# Shaping a nanobody against a Halomonas helix-turn-helix regulator

A surface that mixes arginines and lysines with polar and greasy side chains poses a chemical problem: a binder must cover the nonpolar parts without burying charges that have no partner. Here that surface belongs to a helix-turn-helix transcriptional regulator from Halomonas.

Target sequence, possibly one domain of the protein: MSPRLLTEKQAAEYTGYRPTTFRQSRWTGQLGGHPAPKSIKIGRAVRYDRAELDAWIERITKLGASK

Starting nanobody (VHH): QVQLVESGGGLVQAGGSLRLSCAASGRTDSIETTGWFRQAQGKEREFVATIEWSDGITYYTNSVKGRFTISRDDATNTVYLQMNSLKPEDTAIYYCAALFYDDDDDDEPSPEFEYWGQGTQVTVSS

Predicted starting complex, target first:
């Protein structure tokens, strides 16, 4: 079963990016030329809600289709 | 546990160049990423450039692409920012910062840059 809150490594795999590429989006605000998906800070851990990642994927695929 | 010391700032004419240095000392074996951030008077600190220590991959904010180059000398643990074609808008205090792997969670880096230098002033006159 896939977790609801993904680690940075899991979120990168889920979206098809390297973990380090996904990580940089937290300070650049950009991922793949689009606004980065939101992250959640839990203590010293960074997590990504799978629903947020799904919404992000939908946004970028619609933009890519328009171009 | 890590100390970052910036140098190379100063006053330069528009169109000129400067090279900033950031020397890292202490427990440098756990650094994941080093980068440069800047803060202009009356503005929030902003990302400029970062370099990943494991693979050398670099990222730049859009306003400096093609003009600034970040690099690392592995032998001296020093990160450089070569700034060419400088503009008055580049005037700011430039900070070196490091993102660390958490010793308690070997595979998960810190959520934010934890180590910062004192800053070095870059002033570009028109």
């Amino acid at each position: 079963m896939s977790p609801r809150l993904l680690t940075e490594k899991q979120a990168a795999e889920y979206t098809g990016y390297r973990p380090t590429t996904f990580r940089q989006s937290r300070w650049t605000g950009q991922l793949g030329g689009h606004p980065a998906p939101k992250s959640i800070k839990i203590g010293r851990a960074v997590r990504y809600d799978r629903a947020e990642l799904d919404a992000w994927i939908e946004r970028i695929t619609k933009l890519g289709a328009s171009k | 546990q890590v100390q970052l010391v910036e140098s190379g700032g100063g006053l330069v004419q528009a169109g000129g160049s400067l090279r900033l240095s950031c020397a890292a000392s202490g427990r440098t074996d756990s650094i994941e990423t080093t980068g440069w951030f800047r803060q202009a008077q009356g503005k929030e600190r902003e990302f400029v450039a970062t370099i990943e220590w494991s693979d050398g991959i670099t990222y730049y904010t859009n306003s400096v692409k093609g003009r600034f180059t970040i690099s690392r000398d592995d032998a001296t643990n020093t990160v450089y920012l070569q700034m060419n074609s400088l503009k008055p808008e580049d005037t700011a205090i430039y900070y070196c910062a490091a993102l660390f792997y958490d010793d308690d969670d070997d595979d998960e880096p810190s959520p934010e840059f934890e180590y910062w230098g004192q800053g070095t002033q870059v002033t570009v006159s028109s």

Every verdict on binding comes from a predicted interface, so structures and outcomes alike are computed, not measured. Numbering runs sequentially along each chain, without an antibody scheme. Residues belong to the nanobody unless marked as the target's, and the parent sequence is the best design so far.

## Round 1

Q: The starting nanobody has no reliable placement on the target. What do E32->L in CDR1, G56->S in CDR2 and P111->A in CDR3 do?

A: The variant is predicted to bind far better and becomes the parent sequence. L32 rests against target R23, while S56 makes no lasting contact. A111 touches target K41 and V46, and its backbone hydrogen-bonds to target R26 and the target's R44 backbone. Replacing proline frees a backbone NH, which may allow this pairing, though no mutation is tested alone.

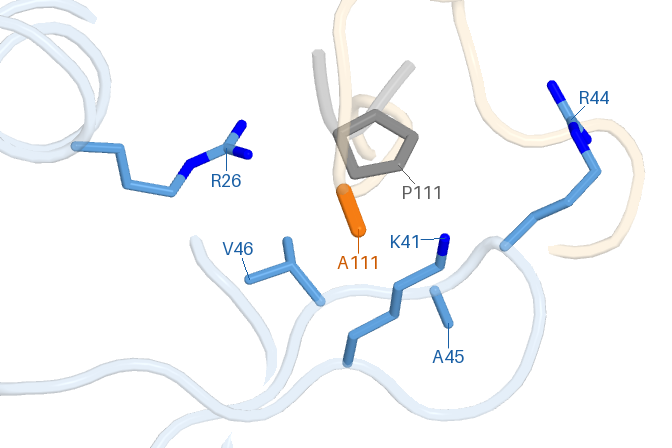
P111->A near target R26, K41, R44 and V46, with the old side chain gray, the new one orange and target residues blue. These views use one predicted model apiece and draw its polar contacts as dashes; the text goes by what most predictions agree on, which may be fewer bonds.

## Round 2

Q: D55 forms a salt bridge with target R18, which I57 grazes. L99 lies against target R23 and W27, and E108 hydrogen-bonds to target T7 and the target's E8 and K9 backbone. How do D55->G, I57->T, L99->Y and E108->W fare?

A: The modelled interface deteriorates sharply, leaving no dependable pose. Losing both carboxylates probably removes polar anchors.

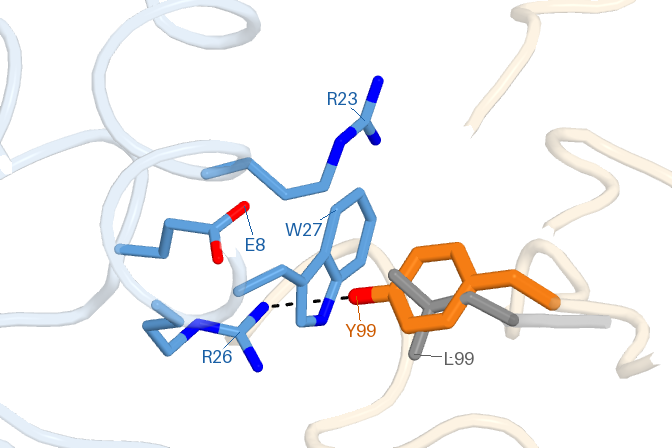
L99->Y beside target E8, R23, R26 and W27.

## Round 3

Q: L32 touches target R23, E108 holds target T7 to K9, and S110 hydrogen-bonds to target R26 and R44. What follows from L32->E, E108->T and S110->Q?

A: This is a far poorer predicted binder, with no settled position. Threonine probably cannot match glutamate's reach toward the target backbone.

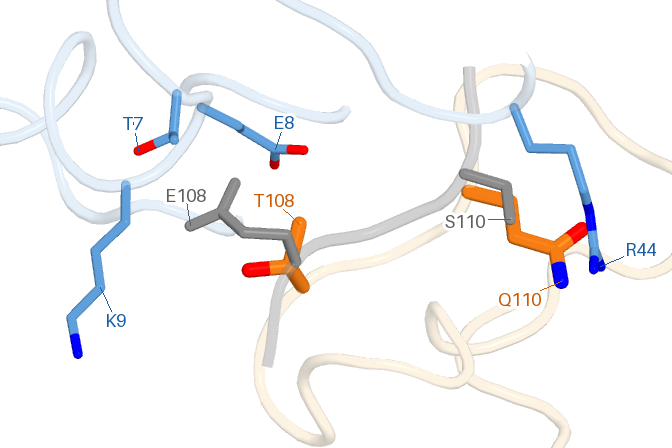
S110->Q and E108->T near target T7, E8, K9 and R44.

## Round 4

Q: L32 and L99 flank target R23, while S110 and A111 bond to target R26 and R44. What about L32->D, L99->E, S110->R and A111->P?

A: The design is predicted to bind far worse and docks unreliably. Acids may suit target R23's charge but make poor substitutes for leucine packing, and proline again removes a backbone NH.

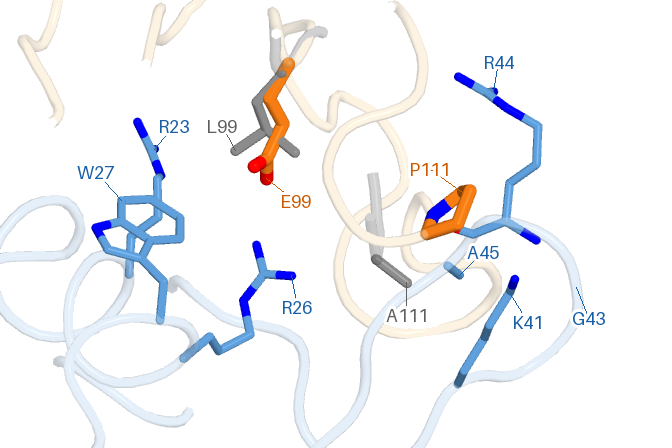
A111->P and L99->E overlaid on the parent's pose, near target R23, R26, W27 and R44.

## Round 5

Q: T33 and L99 touch target W27, and S110 bonds to target R26 and R44. What happens with T33->S, L99->P and S110->G?

A: The modelled interface deteriorates greatly and its geometry becomes uncertain. Less packing around the tryptophan and an altered CDR3 backbone are both plausible causes.

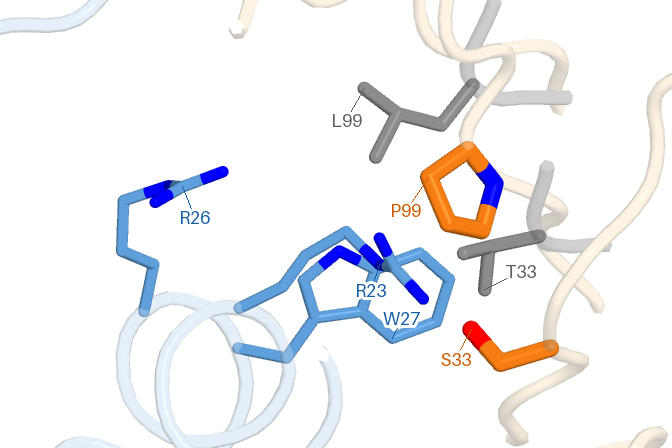
L99->P and T33->S beside target R23, R26 and W27.

## Round 6

Q: L99 meets target R23 and W27, while target R44 hydrogen-bonds to S110 and pairs with E114's charge. How do L99->S, S110->R and E114->D perform?

A: They give a much poorer predicted binder without a clear pose. Serine offers little nonpolar surface, and aspartate may be too short for the salt bridge.

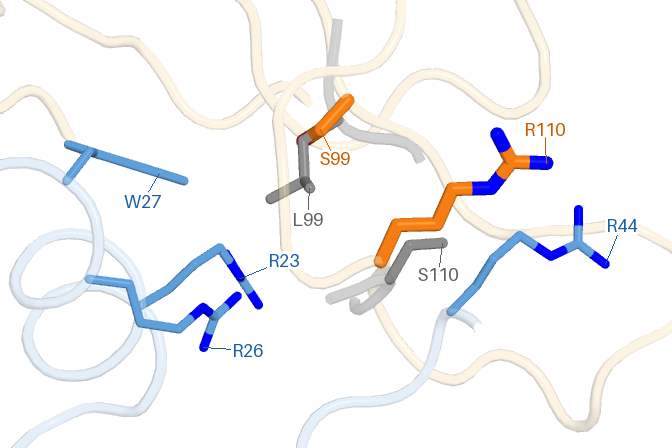
S110->R and L99->S with target R23, R26, W27 and R44.

## Round 7

Q: Target R44 hydrogen-bonds to Y101's backbone and to S110, and forms a salt bridge with D103. D106 has no regular partner. What do Y101->A, D103->E, D106->E and S110->R bring?

A: The modelled interface improves, and all four mutations carry forward. R110 keeps the backbone bond to target R26 and lies along target R44 despite their like charges, while P109 gains contact with target R23. Yet A101 and D102 let go of target R44, E103 only brushes it, and E106 stays free, so the contacts do not readily explain the gain.

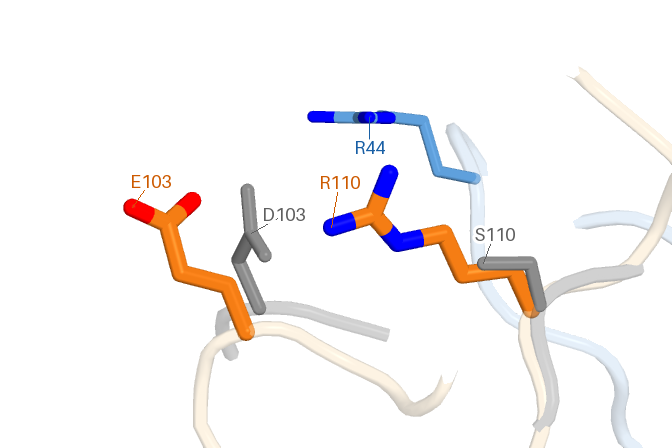
S110->R and D103->E next to target R44.

## Round 8

Q: D55 pairs with target R18, E108 holds target T7 to K9, and F113 leans on target W27. What comes of D55->F, E108->W and F113->L?

A: The variant is predicted to bind far worse, with no trustworthy placement. Aromatic rings probably cannot replace the acids' polar bonds.

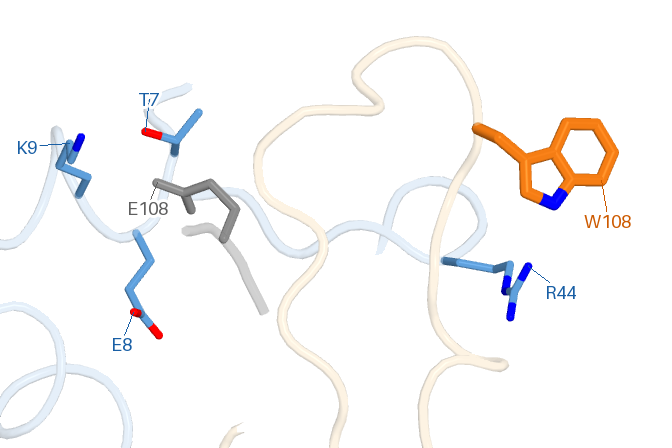
E108->W overlaid on the parent's pose, near target T7, E8, K9 and R44.

## Round 9

Q: E52 forms a salt bridge with target R23, Y59 touches target Q24, and P109 meets target E8 and R23. How do E52->I, Y59->L and P109->K fare?

A: A far poorer predicted binder results, its position unresolved. Removing an acid and adding a lysine near target R23 may turn attraction into repulsion.

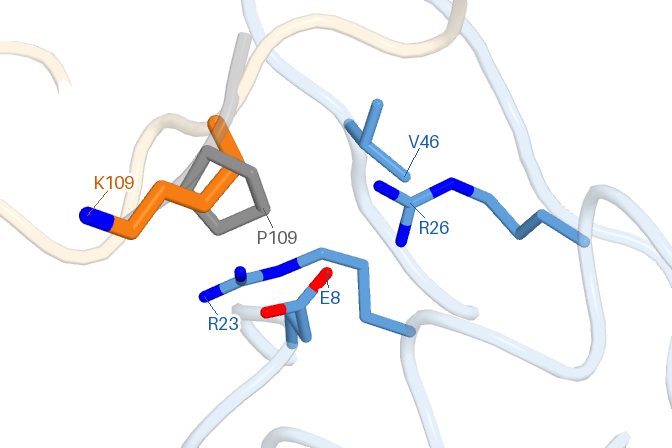
P109->K among target E8, R23, R26 and V46.

## Round 10

Q: D29 and F100 lack persistent target contacts, whereas L99 touches target R23 and W27. What do D29->S, L99->Y and F100->L change?

A: The modelled interface deteriorates markedly. Y99 retains the packing and hydrogen-bonds to target R26, but the backbones of R110 and A111 lose their bonds to that arginine. S29 and L100 remain unengaged, suggesting that the larger tyrosine disturbs the loop's hold.

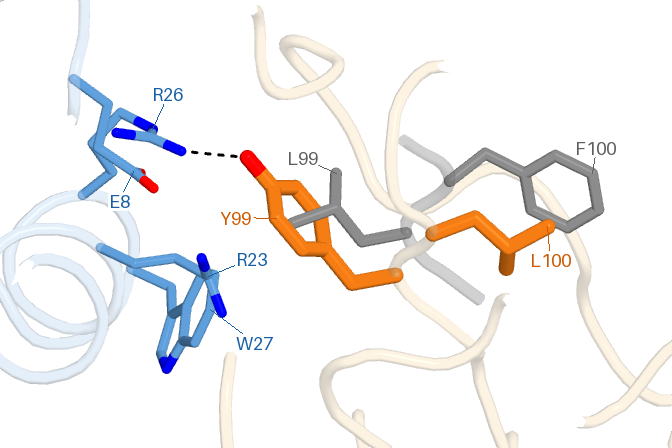
L99->Y and F100->L near target E8, R23, R26 and W27.

## Round 11

Q: Y59 touches target Q24, P109 target E8 and R23, R110 target R26 and R44, and F113 target W27. What about Y59->F, P109->E, R110->P and F113->H?

A: This combination is predicted to bind much worse and finds no convincing pose. Shifting the proline may reshape CDR3, and histidine offers the tryptophan a smaller, more polar partner.

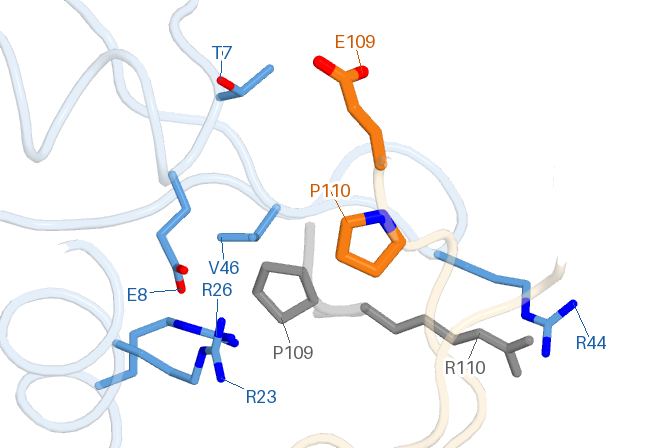
R110->P and P109->E overlaid on the parent's pose, near target E8, R23, R26 and R44.

## Round 12

Q: Y59 meets target Q24, and A111 meets target K41 and V46. E103 skims target R44, which pairs with E114. What follows from Y59->F, E103->Q, A111->K and E114->L?

A: The result is a far poorer predicted binder that cannot be placed reliably. Dropping two acids and adding a lysine likely suits this positive patch badly.

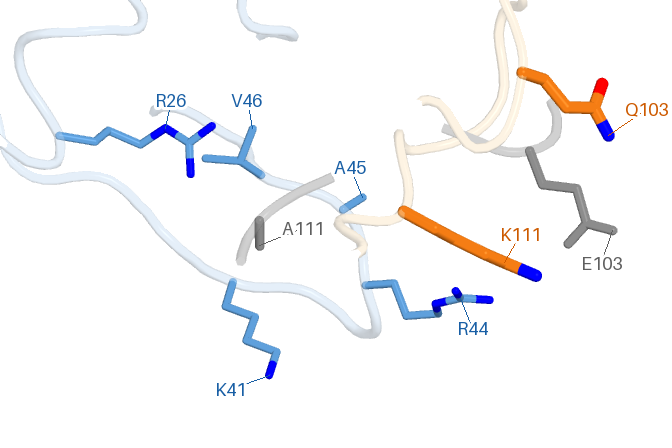
A111->K and E103->Q overlaid on the parent's pose, near target K41, R44 and V46.

## Round 13

Q: Y59 rests on target Q24, E108 bonds to target T7 to K9, and F113 contacts target W27. How do Y59->N, E108->I and F113->W perform?

A: The design is predicted to bind worse, though it stays docked. N59 touches target Q24 and T28, and W113 still meets target W27. I108 touches target T7 but loses glutamate's hydrogen bonds, a likely cost.

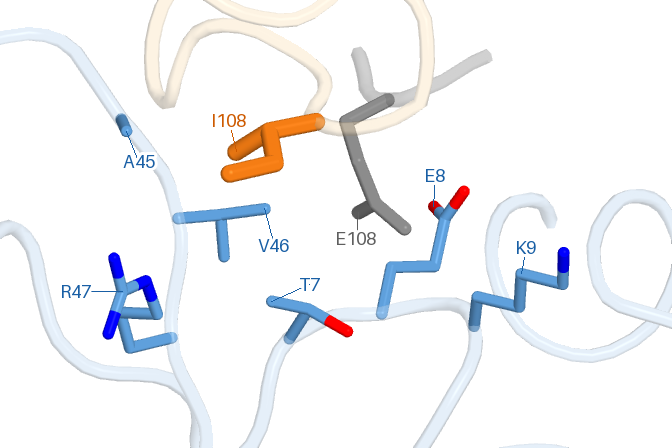
E108->I near target T7, E8, K9 and V46.

## Round 14

Q: T50 hydrogen-bonds to target W27 and, like L99, sits against it, while S54 grazes target T20. What happens with T50->G, S54->G and L99->V?

A: The modelled interface deteriorates severely, and no firm pose remains. Smaller side chains probably leave the tryptophan poorly enclosed.

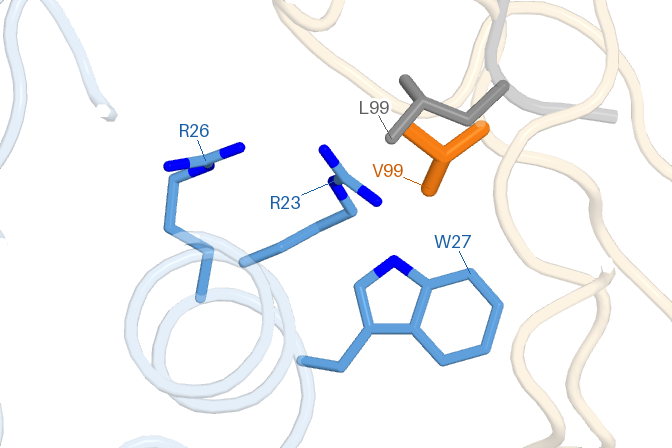
L99->V beside target R23, R26 and W27.

## Round 15

Q: I57 and F100 have no consistent target partners, while A111 touches target K41 and V46. What do I57->S, F100->L and A111->Y bring?

A: The variant is a better predicted binder and becomes the parent sequence. Y111 keeps alanine's packing and backbone bonds and also reaches target I40. L100 stays unengaged, S57 brushes target T20, and D55 gains a hydrogen bond to that threonine. Broader coverage of the target strand may help, as may the new CDR2 contacts.

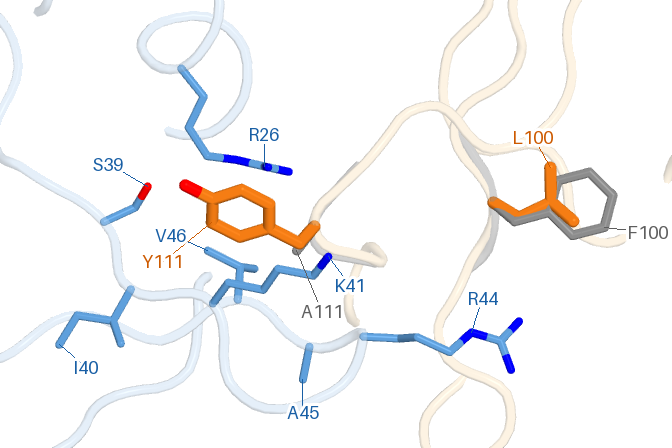
A111->Y and F100->L with target R26, I40, K41, R44 and V46.

## Round 16

Q: T33 and T50 touch target W27, Y59 meets target Q24, and E108 bonds to target T7 to K9. What comes of T33->G, T50->S, Y59->F and E108->D?

A: The nanobody is predicted to bind far worse. G33 loses target W27, and S50 touches it without a hydrogen bond. D108 only skims target T7 and E8, suggesting that length matters as well as charge. F59's added contacts with target T20 and T21 apparently cannot compensate.

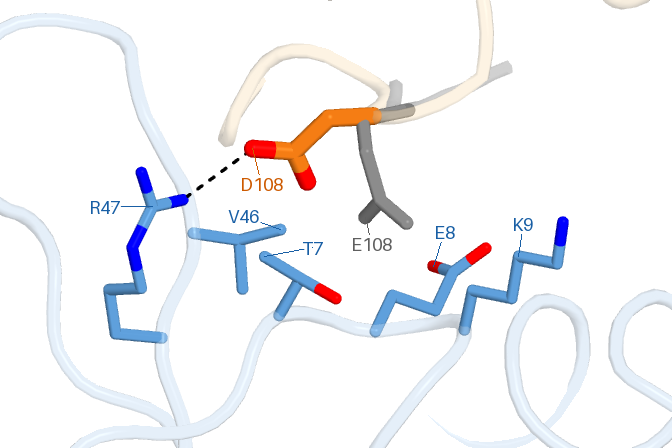
E108->D near target T7, E8 and K9.

## Round 17

Q: L32 and L99 lie against target R23, and Y111 covers target I40, K41 and V46. How do L32->Y, L99->Q and Y111->R fare?

A: They yield a much poorer predicted binder of uncertain orientation. Glutamine may weaken nonpolar packing, and R111 could be repelled by target K41 and R44.

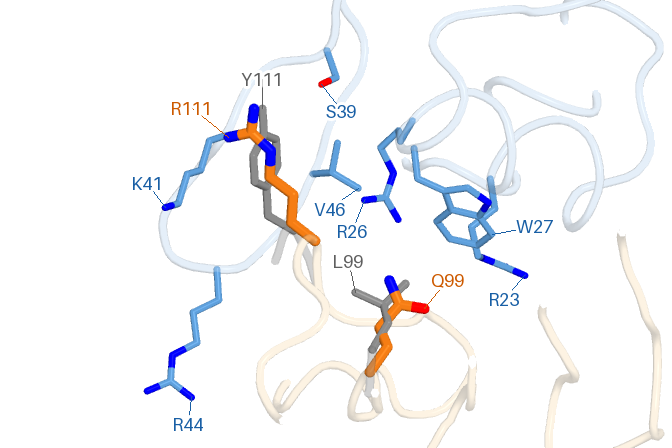
Y111->R and L99->Q among target R23, W27, K41 and R44.

## Round 18

Q: E52 pairs with target R23, D55 hydrogen-bonds to target T20, and E108 holds target T7 to K9. What about E52->Y, D55->N and E108->Y?

A: The modelled interface deteriorates steeply, with no credible docking. Neutralizing three engaged acids at once is the likely reason.

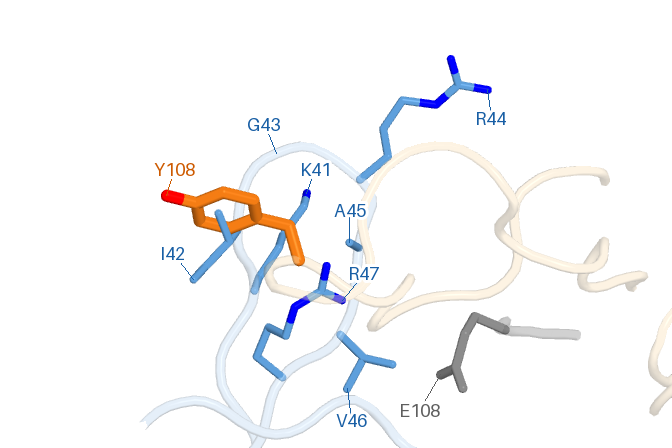
E108->Y overlaid on the parent's pose, near target K41, R44, V46 and R47.

## What this target wants

The best design comes from round 15 and is predicted to bind far better than the start. It carries the mutations of rounds 1, 7 and 15.

Final sequence: QVQLVESGGGLVQAGGSLRLSCAASGRTDSILTTGWFRQAQGKEREFVATIEWSDSSTYYTNSVKGRFTISRDDATNTVYLQMNSLKPEDTAIYYCAALLADEDDEDEPRYEFEYWGQGTQVTVSS

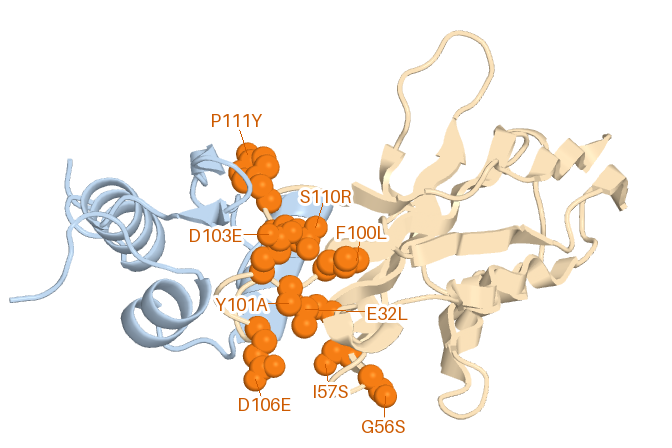
The final complex, with the target pale blue, the binder pale orange and side chains that differ from the start as orange spheres.

The predictions favor enclosing target W27 with T33, framework F47, hydrogen-bonding T50, L99 and F113, while L32, L99 and P109 lie against target R23. Around this core they favor acids: E52 for target R23, E112 for target K41, and E103 and E114 for target R44, all salt-bridged in the final model. Position 108 appears to need glutamate to reach target T7 and the adjoining backbone. At 111, the models favor an uncharged residue with a free backbone NH, with tyrosine also covering target I40, K41 and V46.

The predictions argue against replacing L99 or E108, trimming the side chains around target W27, removing acids that face the target, or placing proline or a positive charge at 111. Because the mutations always come in groups, each preference remains an inference.